# Designing a nanobody against a DUF469 family protein

The site on this gammaproteobacterial DUF469 family protein poses a problem of mixed chemistry. A helix carries acidic and hydrophobic side chains close together, and beside it runs a glycine-rich strand. A binder that covers this surface displaces water from carboxylates, hydrocarbon and backbone alike.

The structures and binding changes described here come from computational prediction, and none has been observed experimentally.

Target sequence: MANPKMKRRLRKKLYLDDFAVLGFDFSCEIDSNSELDVDGFFDGLIQLIESRNLLIGGVGTETEFSGFITSNERYSSATDEDREALKSWFDSVKGLDNIKVEPLCDAHYGY

Starting nanobody (VHH) sequence: DVQLQASGGGSVQAGGSLRLSCVASQNNFIIRISGWYRQVPGSQRERVALIIQILPLYAGSVEGRFTISRDNAKNSIYLQMNNLKPEDSAVYYCRAYFDQPYWGQGTQVTVSS

Predicted structure:
């Protein structure tokens, strides 16, 4: 039987158990037929993200804009309040379709 | 006032590669969101690639062929362009945002068939 308890140092390195952190996925579509200032939208998005001390990353394309958001602090989680703020901000932007802001999940393992 | 200097353009055969560089003039300038845009004479400038903190985004026409990257220590962003096609020919511009948007001067990319 392997060691029944993983050492704290290893749990911290792997973001497990008491070092697990939460984030959330989001996605939307940028309507190419809208009058949306897309550069201004992204500039505004980064301001929101940084004002809440969040980090935006992941994989996406400009037309199906998507990503993952977590706290900008290593062992901190994004919160439901952060989710609600992002959702409200996206809802306020004319020219976005199919806005989805997913529930919190483990930022490193996806569950 | 921040100036962005784009470089690395040139002429290349279809299927070739080029790497564009864009350097900010101000020491310790922190690039928060940046990107590459291109323009063919008579057309609107189009976004090619963005990087938002650590999230890269690409135009569909370049996905899988181009890679954007950033090195804040060097005040620089880059665009690695692989498997170039004649339709990639354009003047390429870099744009960076910190407290306001800044634009570089263009660098010409010409891809021969």
């Amino acid at each position: 039987m392997a060691n029944p308890k993983m050492k704290r140092r290893l749990r911290k390195k792997l973001y497990l158990d008491d070092f697990a952190v939460l984030g959330f996925d989001f996605s939307c579509e940028i309507d190419s037929n809208s009058e949306l200032d897309v550069d201004g939208f992204f500039d505004g998005l980064i301001q929101l993200i940084e004002s809440r001390n969040l980090l935006i990353g992941g994989v996406g394309t400009e037309t199906e804009f998507s990503g993952f958001i977590t706290s900008n602090e290593r062992y901190s989680s994004a919160t439901d309040e952060d989710r609600e703020a992002l959702k409200s901000w996206f809802d306020s932007v004319k020219g976005l379709d199919n806005i989805k802001v997913e529930p919190l999940c483990d930022a490193h393992y996806g569950y | 006032d921040v100036q962005l200097q784009a470089s690395g353009g040139g002429s290349v055969q279809a299927g070739g590669s080029l790497r564009l560089s864009c350097v900010a003039s101000q020491n310790n300038f922190i690039i928060r969101i940046s990107g590459w845009y291109r323009q063919v004479p008579g057309s609107q400038r189009e976004r090619v690639a963005l990087i938002i903190q650590i999230l890269p985004l690409y135009a569909g026409s370049v996905e899988g062929r181009f890679t954007i990257s950033r090195d804040n220590a060097k005040n620089s962003i880059y665009l690695q362009m692989n498997n170039l096609k004649p339709e990639d020919s354009a003047v390429y511009y870099c744009r960076a945002y910190f407290d306001q948007p800044y634009w570089g001067q263009g660098t010409q990319v010409t891809v021969s068939s």

Residues are numbered sequentially along each chain, without an antibody numbering scheme. Each variant is made from, and compared with, the baseline, meaning the best design up to that point. All changes are in the binder.

## Salt bridges and hydrophobic contacts

R32Q + R95Y is predicted to impair binding severely. In the baseline, R32 in CDR1 forms a salt bridge with target E50, and R95 in CDR3 forms one with target D43 while resting against target D39. The variant cannot be placed reliably on the target. Loss of charge pairing with the acidic helix is a likely cause, although the contributions of the two arginines cannot be separated.

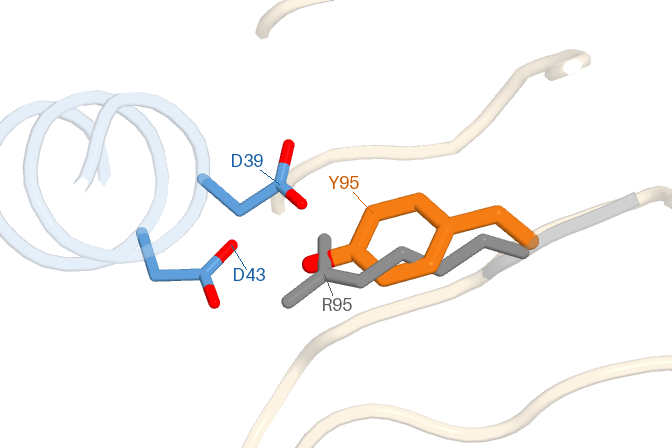
R95Y near target D39 and D43, overlaid on the baseline pose, with the old side chain in gray, the new one in orange and target residues in blue. Dashes in these pictures mark polar contacts in a single prediction; the description keeps to bonds found in a majority of the models.

I33L + L55V + P56T + Y97G is expected to hurt badly, and its binding geometry is uncertain. Beforehand, I33 in CDR1 touches target F42, and Y97 in CDR3 lies against target D43 and I46. In CDR2, L55 covers the target strand from I56 to V59 along with F65, whereas P56 only grazes that strand. A shorter side chain at 55 and none at 97 could remove useful packing, but no single change can be blamed.

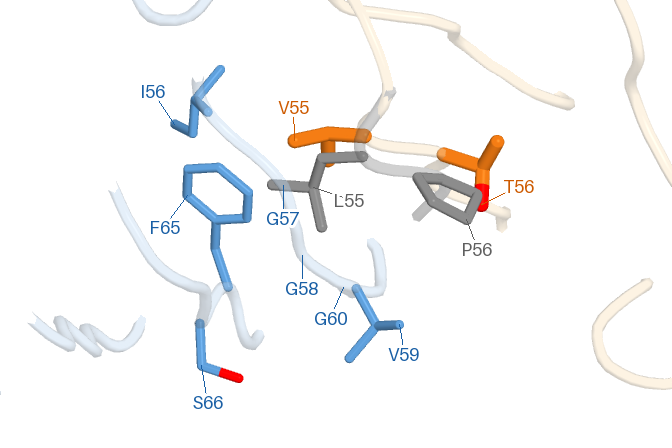
L55V + P56T beside target residues I56 to G60, F65 and S66.

On its own, L55Q is predicted to be very harmful. The leucine's contacts with the target strand and F65 give way to a complex with no dependable arrangement. Glutamine is similar in size but ends in a polar amide, which suggests that this patch is poorly suited to burying a polar group. The starting design remains the baseline.

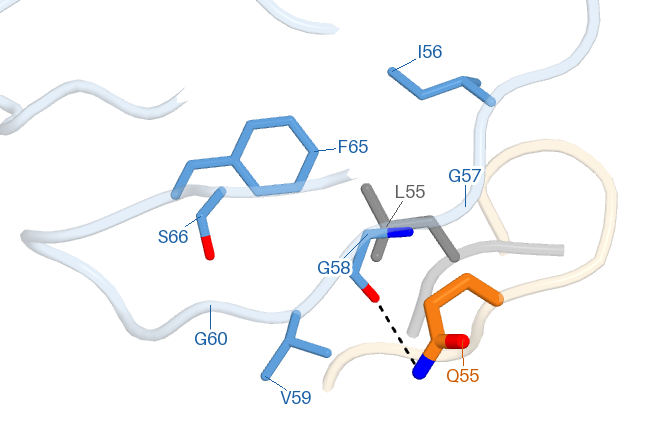
L55Q with the target strand from I56 to G60 and nearby F65 and S66.

## CDR2 along the target strand

I33V + I54E is predicted to improve binding greatly. In CDR1, the smaller V33 contacts target I46 in place of F42. In CDR2, I54 had leaned on target L55 and G57, whereas E54 makes backbone-to-backbone hydrogen bonds with target I56 and G58.

Other binder residues adjust too: I52 moves from target F42 and F65 to L45 and I46, R32 gains contact with target I46, and framework R47 stops packing against target E62. The benefit may come from better backbone pairing and repacking on the helix, since the new bonds do not involve the glutamate's charge. Neither change is tested alone, and both enter the baseline.

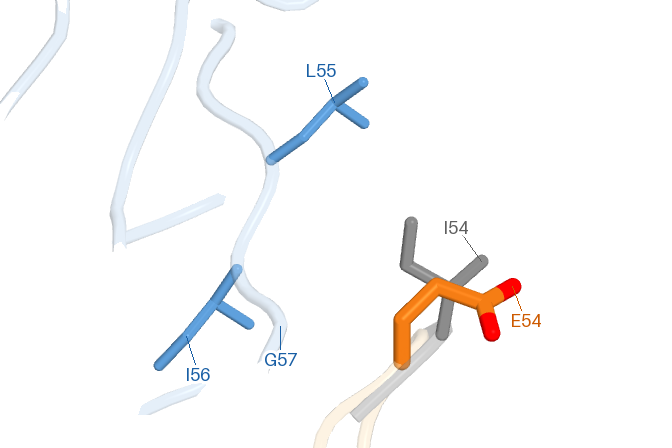
I54E next to target L55, I56 and G57.

For the CDR2 pair L57Y + Y58F, the prediction is strongly deleterious. Binder L57 sits against target F42, G60, T61 and F65. Tyrosine keeps most of these partners but loses F65 and reaches target V38 and E62. Binder position 58 retains its backbone hydrogen bond to target G60. A poor fit of the larger ring at 57 is plausible, though removing the hydroxyl at 58 may also matter.

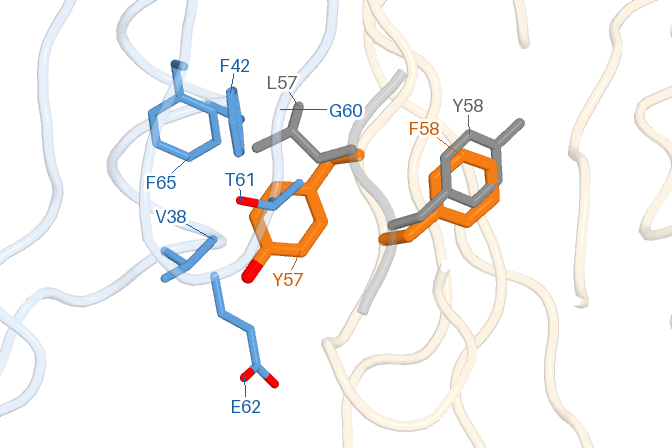
L57Y + Y58F among target V38, F42, G60, T61, E62 and F65.

L55F is expected to hurt substantially. The ring preserves the leucine's contacts and extends to target S66 and G67. However, binder E54 loses its backbone bond to target I56, binder I52 trades target L45 for F42, and binder R32 leaves target I46. In this setting, the added bulk appears to disturb the surrounding interface by more than the wider contact repays.

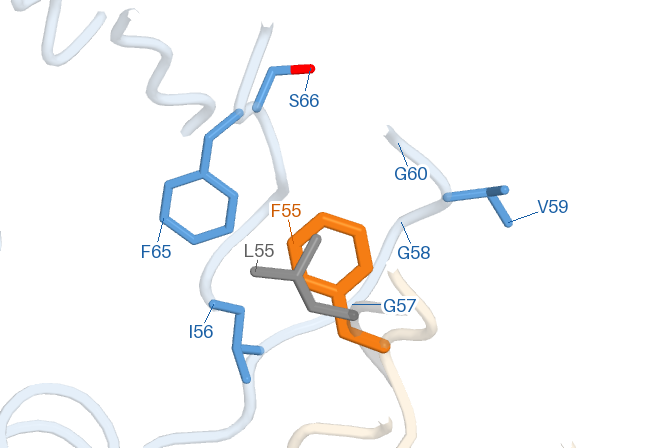
L55F against target I56 to G60, F65 and S66.

L57D is predicted to be highly deleterious, leaving no trustworthy model of the complex. It puts a short, charged side chain where leucine met the rings of target F42 and F65. The likely costs are lost hydrophobic contact and a carboxylate drawn out of water near an already acidic surface.

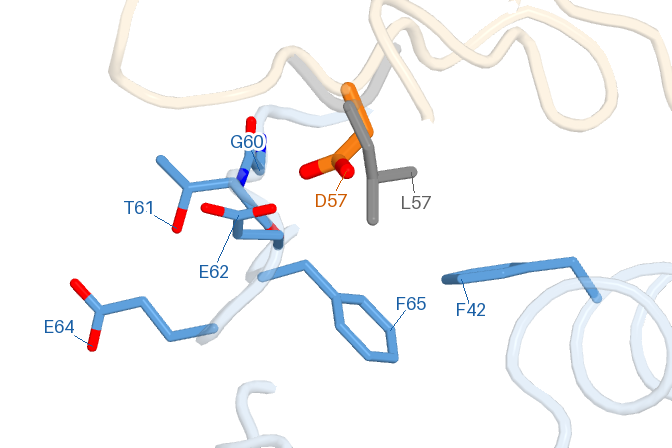
L57D overlaid on the baseline pose, near target F42, G60, T61, E62, E64 and F65.

## CDR1 and CDR2 between helix and strand

R32H + E54T is predicted to impair binding markedly. Histidine still touches target I46 and E50, but a hydrogen bond replaces the salt bridge to E50. T54 bonds to the backbone of target I56, without the backbone-to-backbone pairing that E54 made with I56 and G58. Binder P56 also loses its backbone bond to target G60, and binder I52 shifts from target L45 and I46 to F42. Weaker charge pairing and a loosened strand may both contribute.

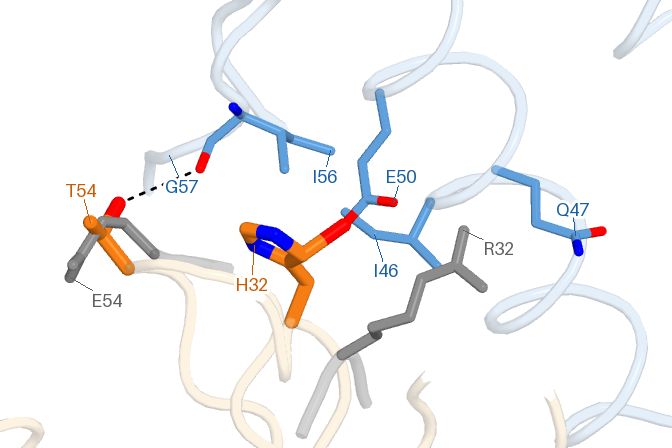
R32H + E54T with target I46, Q47, E50, I56 and G57.

The combination R32Y + V33W + I52P + P56D is expected to be very harmful. In the baseline, R32, V33 and I52 converge on target I46, R32 pairs with target E50, and P56 bonds through its backbone to target G60. No clear binding mode emerges for the variant. Possible causes include the lost positive charge, crowding by tryptophan and the constraint that proline places on the CDR2 backbone.

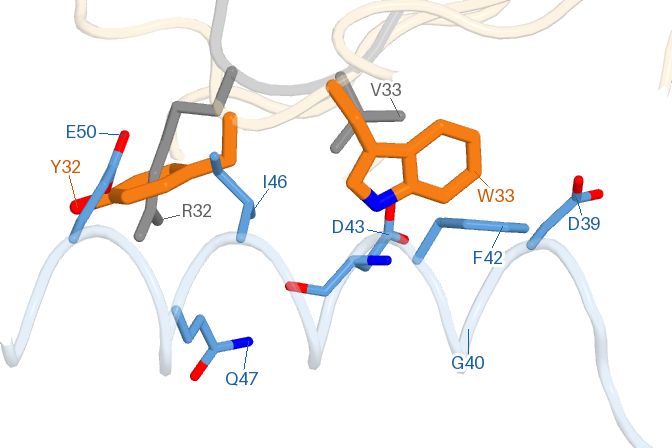
R32Y + V33W overlaid on the baseline pose, facing target residues that include F42, D43, I46 and E50.

A large impairment is predicted for I52M + Q53W + L57T + Y97I. The original residues span the site: I52 meets target L45, I46 and I56, Q53 hydrogen-bonds to the backbone of target I56, L57 touches target F42 and F65, and Y97 hydrogen-bonds to target Q47. The new contacts cannot be assigned with confidence. Tryptophan may be too large for the glutamine's place, and threonine too small and polar for the leucine's. The baseline still carries only I33V + I54E.

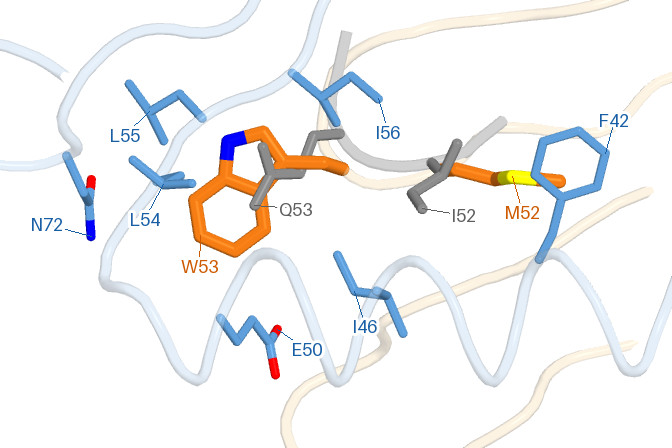
I52M + Q53W overlaid on the baseline pose, near target F42, I46, E50 and L54 to I56.

## Packing by CDR3 and CDR2

Y97L is predicted to be beneficial and joins the baseline. The CDR3 tyrosine lay against target D43 and I46 and hydrogen-bonded to target Q47, whereas leucine keeps only the contact with D43. These contacts do not explain the gain, but they indicate that the bond to Q47 is dispensable.

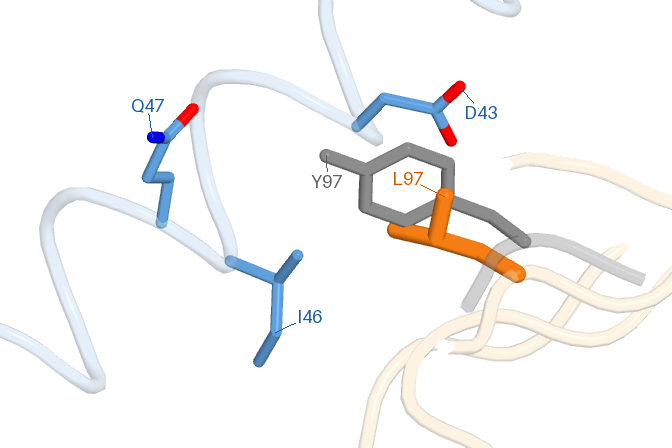
Y97L beside target D43, I46 and Q47.

I52L + L55F + P56T + Q100R is expected to help, and all four changes are carried forward. L52 keeps contact with target I46 and exchanges L45 and I56 for F42. F55 also gives up target I56 and reaches F42, while still covering G57 to V59 and F65. T56 retains the backbone bond to target G60 and adds one to G58, consistent with threonine having the backbone NH that proline lacks. Position 100 in CDR3 has no persistent target contact before or after.

L55F alone is predicted to hurt, and P56T appears in an earlier unfavorable combination. Here the altered neighbors may let the ring settle toward target F42 while backbone pairing holds. That is an inference, and the benefit belongs to the group.

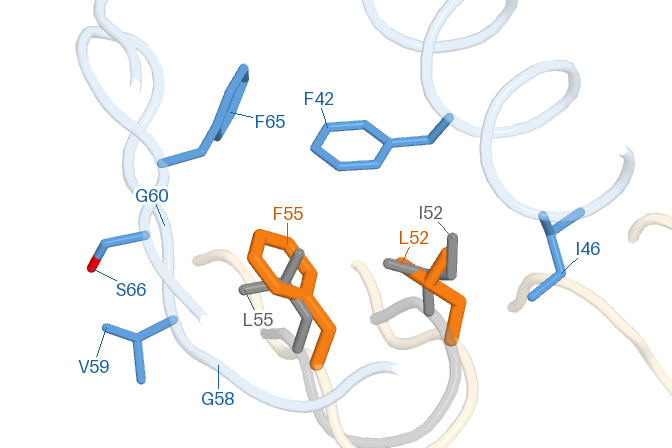
I52L + L55F with target F42, I46, G58 to G60, F65 and S66.

## Positions around the acidic helix

R32K is predicted to be neutral, so the baseline keeps arginine. Lysine reproduces both the packing against target I46 and E50 and the salt bridge to E50. Either long, positively charged side chain seems to suit this CDR1 position.

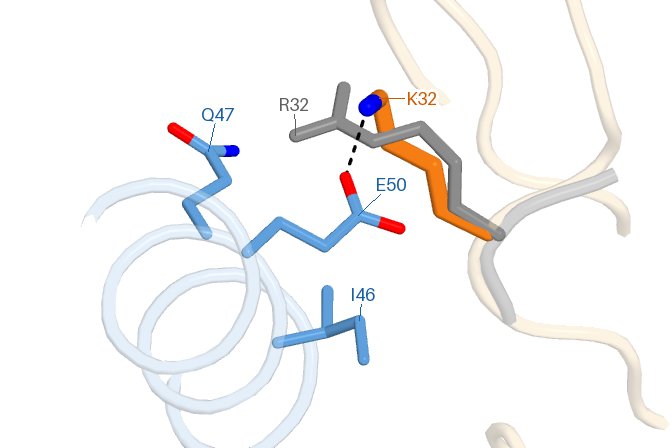
R32K facing target I46, Q47 and E50.

Little difference in binding is expected from L97M, and leucine stays. Both residues rest against target D43, suggesting that this CDR3 position accepts either medium-sized nonpolar side chain.

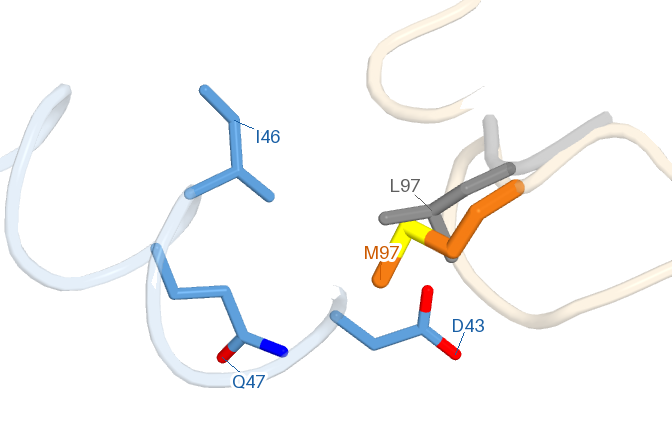
L97M near target D43, I46 and Q47.

L52H + T56I + Y58I + L97M is predicted to be strongly deleterious. H52 stays on target I46 but leaves F42 for E50. The backbone bonds from binder positions 56 and 58 persist, as does the contact between position 97 and target D43. Nearby, binder F55 gains target I56, but binder R32 and Q53 lose their packing against target I46, and Q53 also stops packing against target I56. Since L97M alone appears harmless, the CDR2 changes are the likelier cause, perhaps through placing a polar histidine in a hydrophobic cluster.

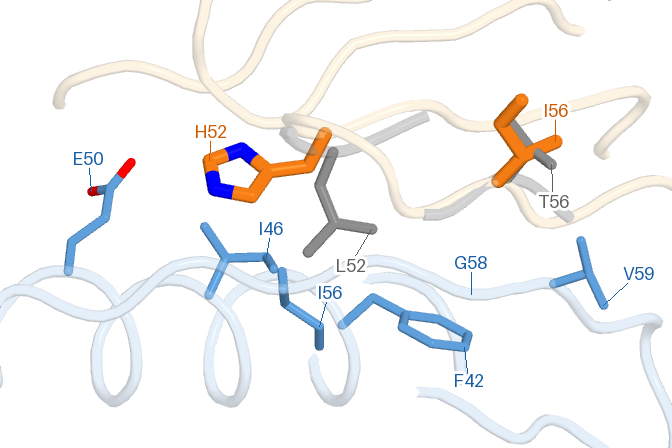
L52H + T56I with target F42, I46, E50, I56, G58 and V59.

D99N + P101V is predicted to be harmless but brings no clear gain, and it is not adopted. Both positions lie in CDR3. Neither residue at 99 engages the target consistently, and both residues at 101 merely brush target D43, which fits the lack of effect.

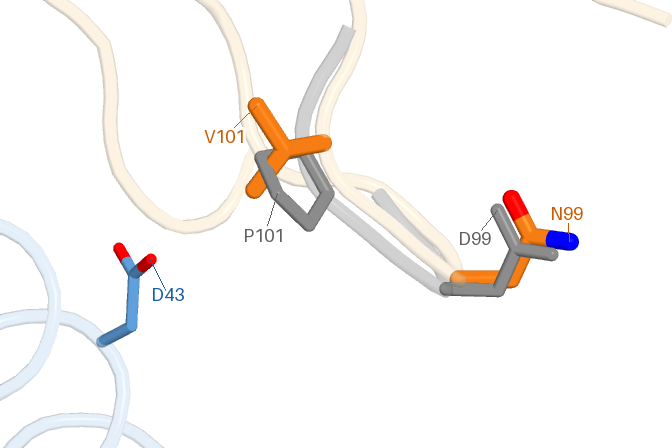
D99N + P101V shown with target D43.

## The interface as a whole

The best design overall carries I33V + I52L + I54E + L55F + P56T + Y97L + Q100R. It is predicted to bind far better than the starting nanobody, and its interface is modelled with confidence.

Final sequence: DVQLQASGGGSVQAGGSLRLSCVASQNNFIIRVSGWYRQVPGSQRERVALILQEFTLYAGSVEGRFTISRDNAKNSIYLQMNNLKPEDSAVYYCRALFDRPYWGQGTQVTVSS

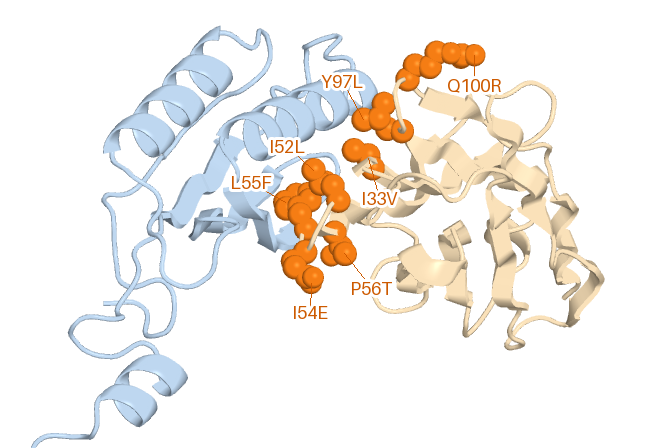
The whole final complex, with the target in pale blue, the binder in pale orange and side chains that differ from the start as orange spheres.

The predictions favor a binder whose CDR2 backbone pairs with the glycine-rich strand. Binder E54, T56 and Y58 together bond to the backbone of target I56, G58 and G60, and binder Q53 also bonds to target I56. At 54, 56 and 58, a residue that supports this geometry seems to be the main need, although intact backbone bonds do not guarantee a favorable result.

Beside the strand, the favored side chains are hydrophobic and closely fitted. Binder L50, L52, F55 and L57 surround target F42, while binder V33 and L52 meet target I46. Leucine is the only residue supported at 57. Phenylalanine at 55 is favored only together with other changes, and leucine is preferred there in the earlier setting. At 97, leucine or methionine is preferred over tyrosine.

Along the helix, the favored designs keep positive charges opposite the acids: arginine or lysine at binder position 32 for target E50, binder R95 for target D43, and framework R47 for target D39, which also takes a hydrogen bond from framework Y37. Binder positions 99 and 101 appear tolerant. The predictions argue against polar or charged side chains at 55 and 57 and, less directly, against histidine or proline at 52, removal of the charges at 32 and 95, and added bulk that disturbs the backbone pairing.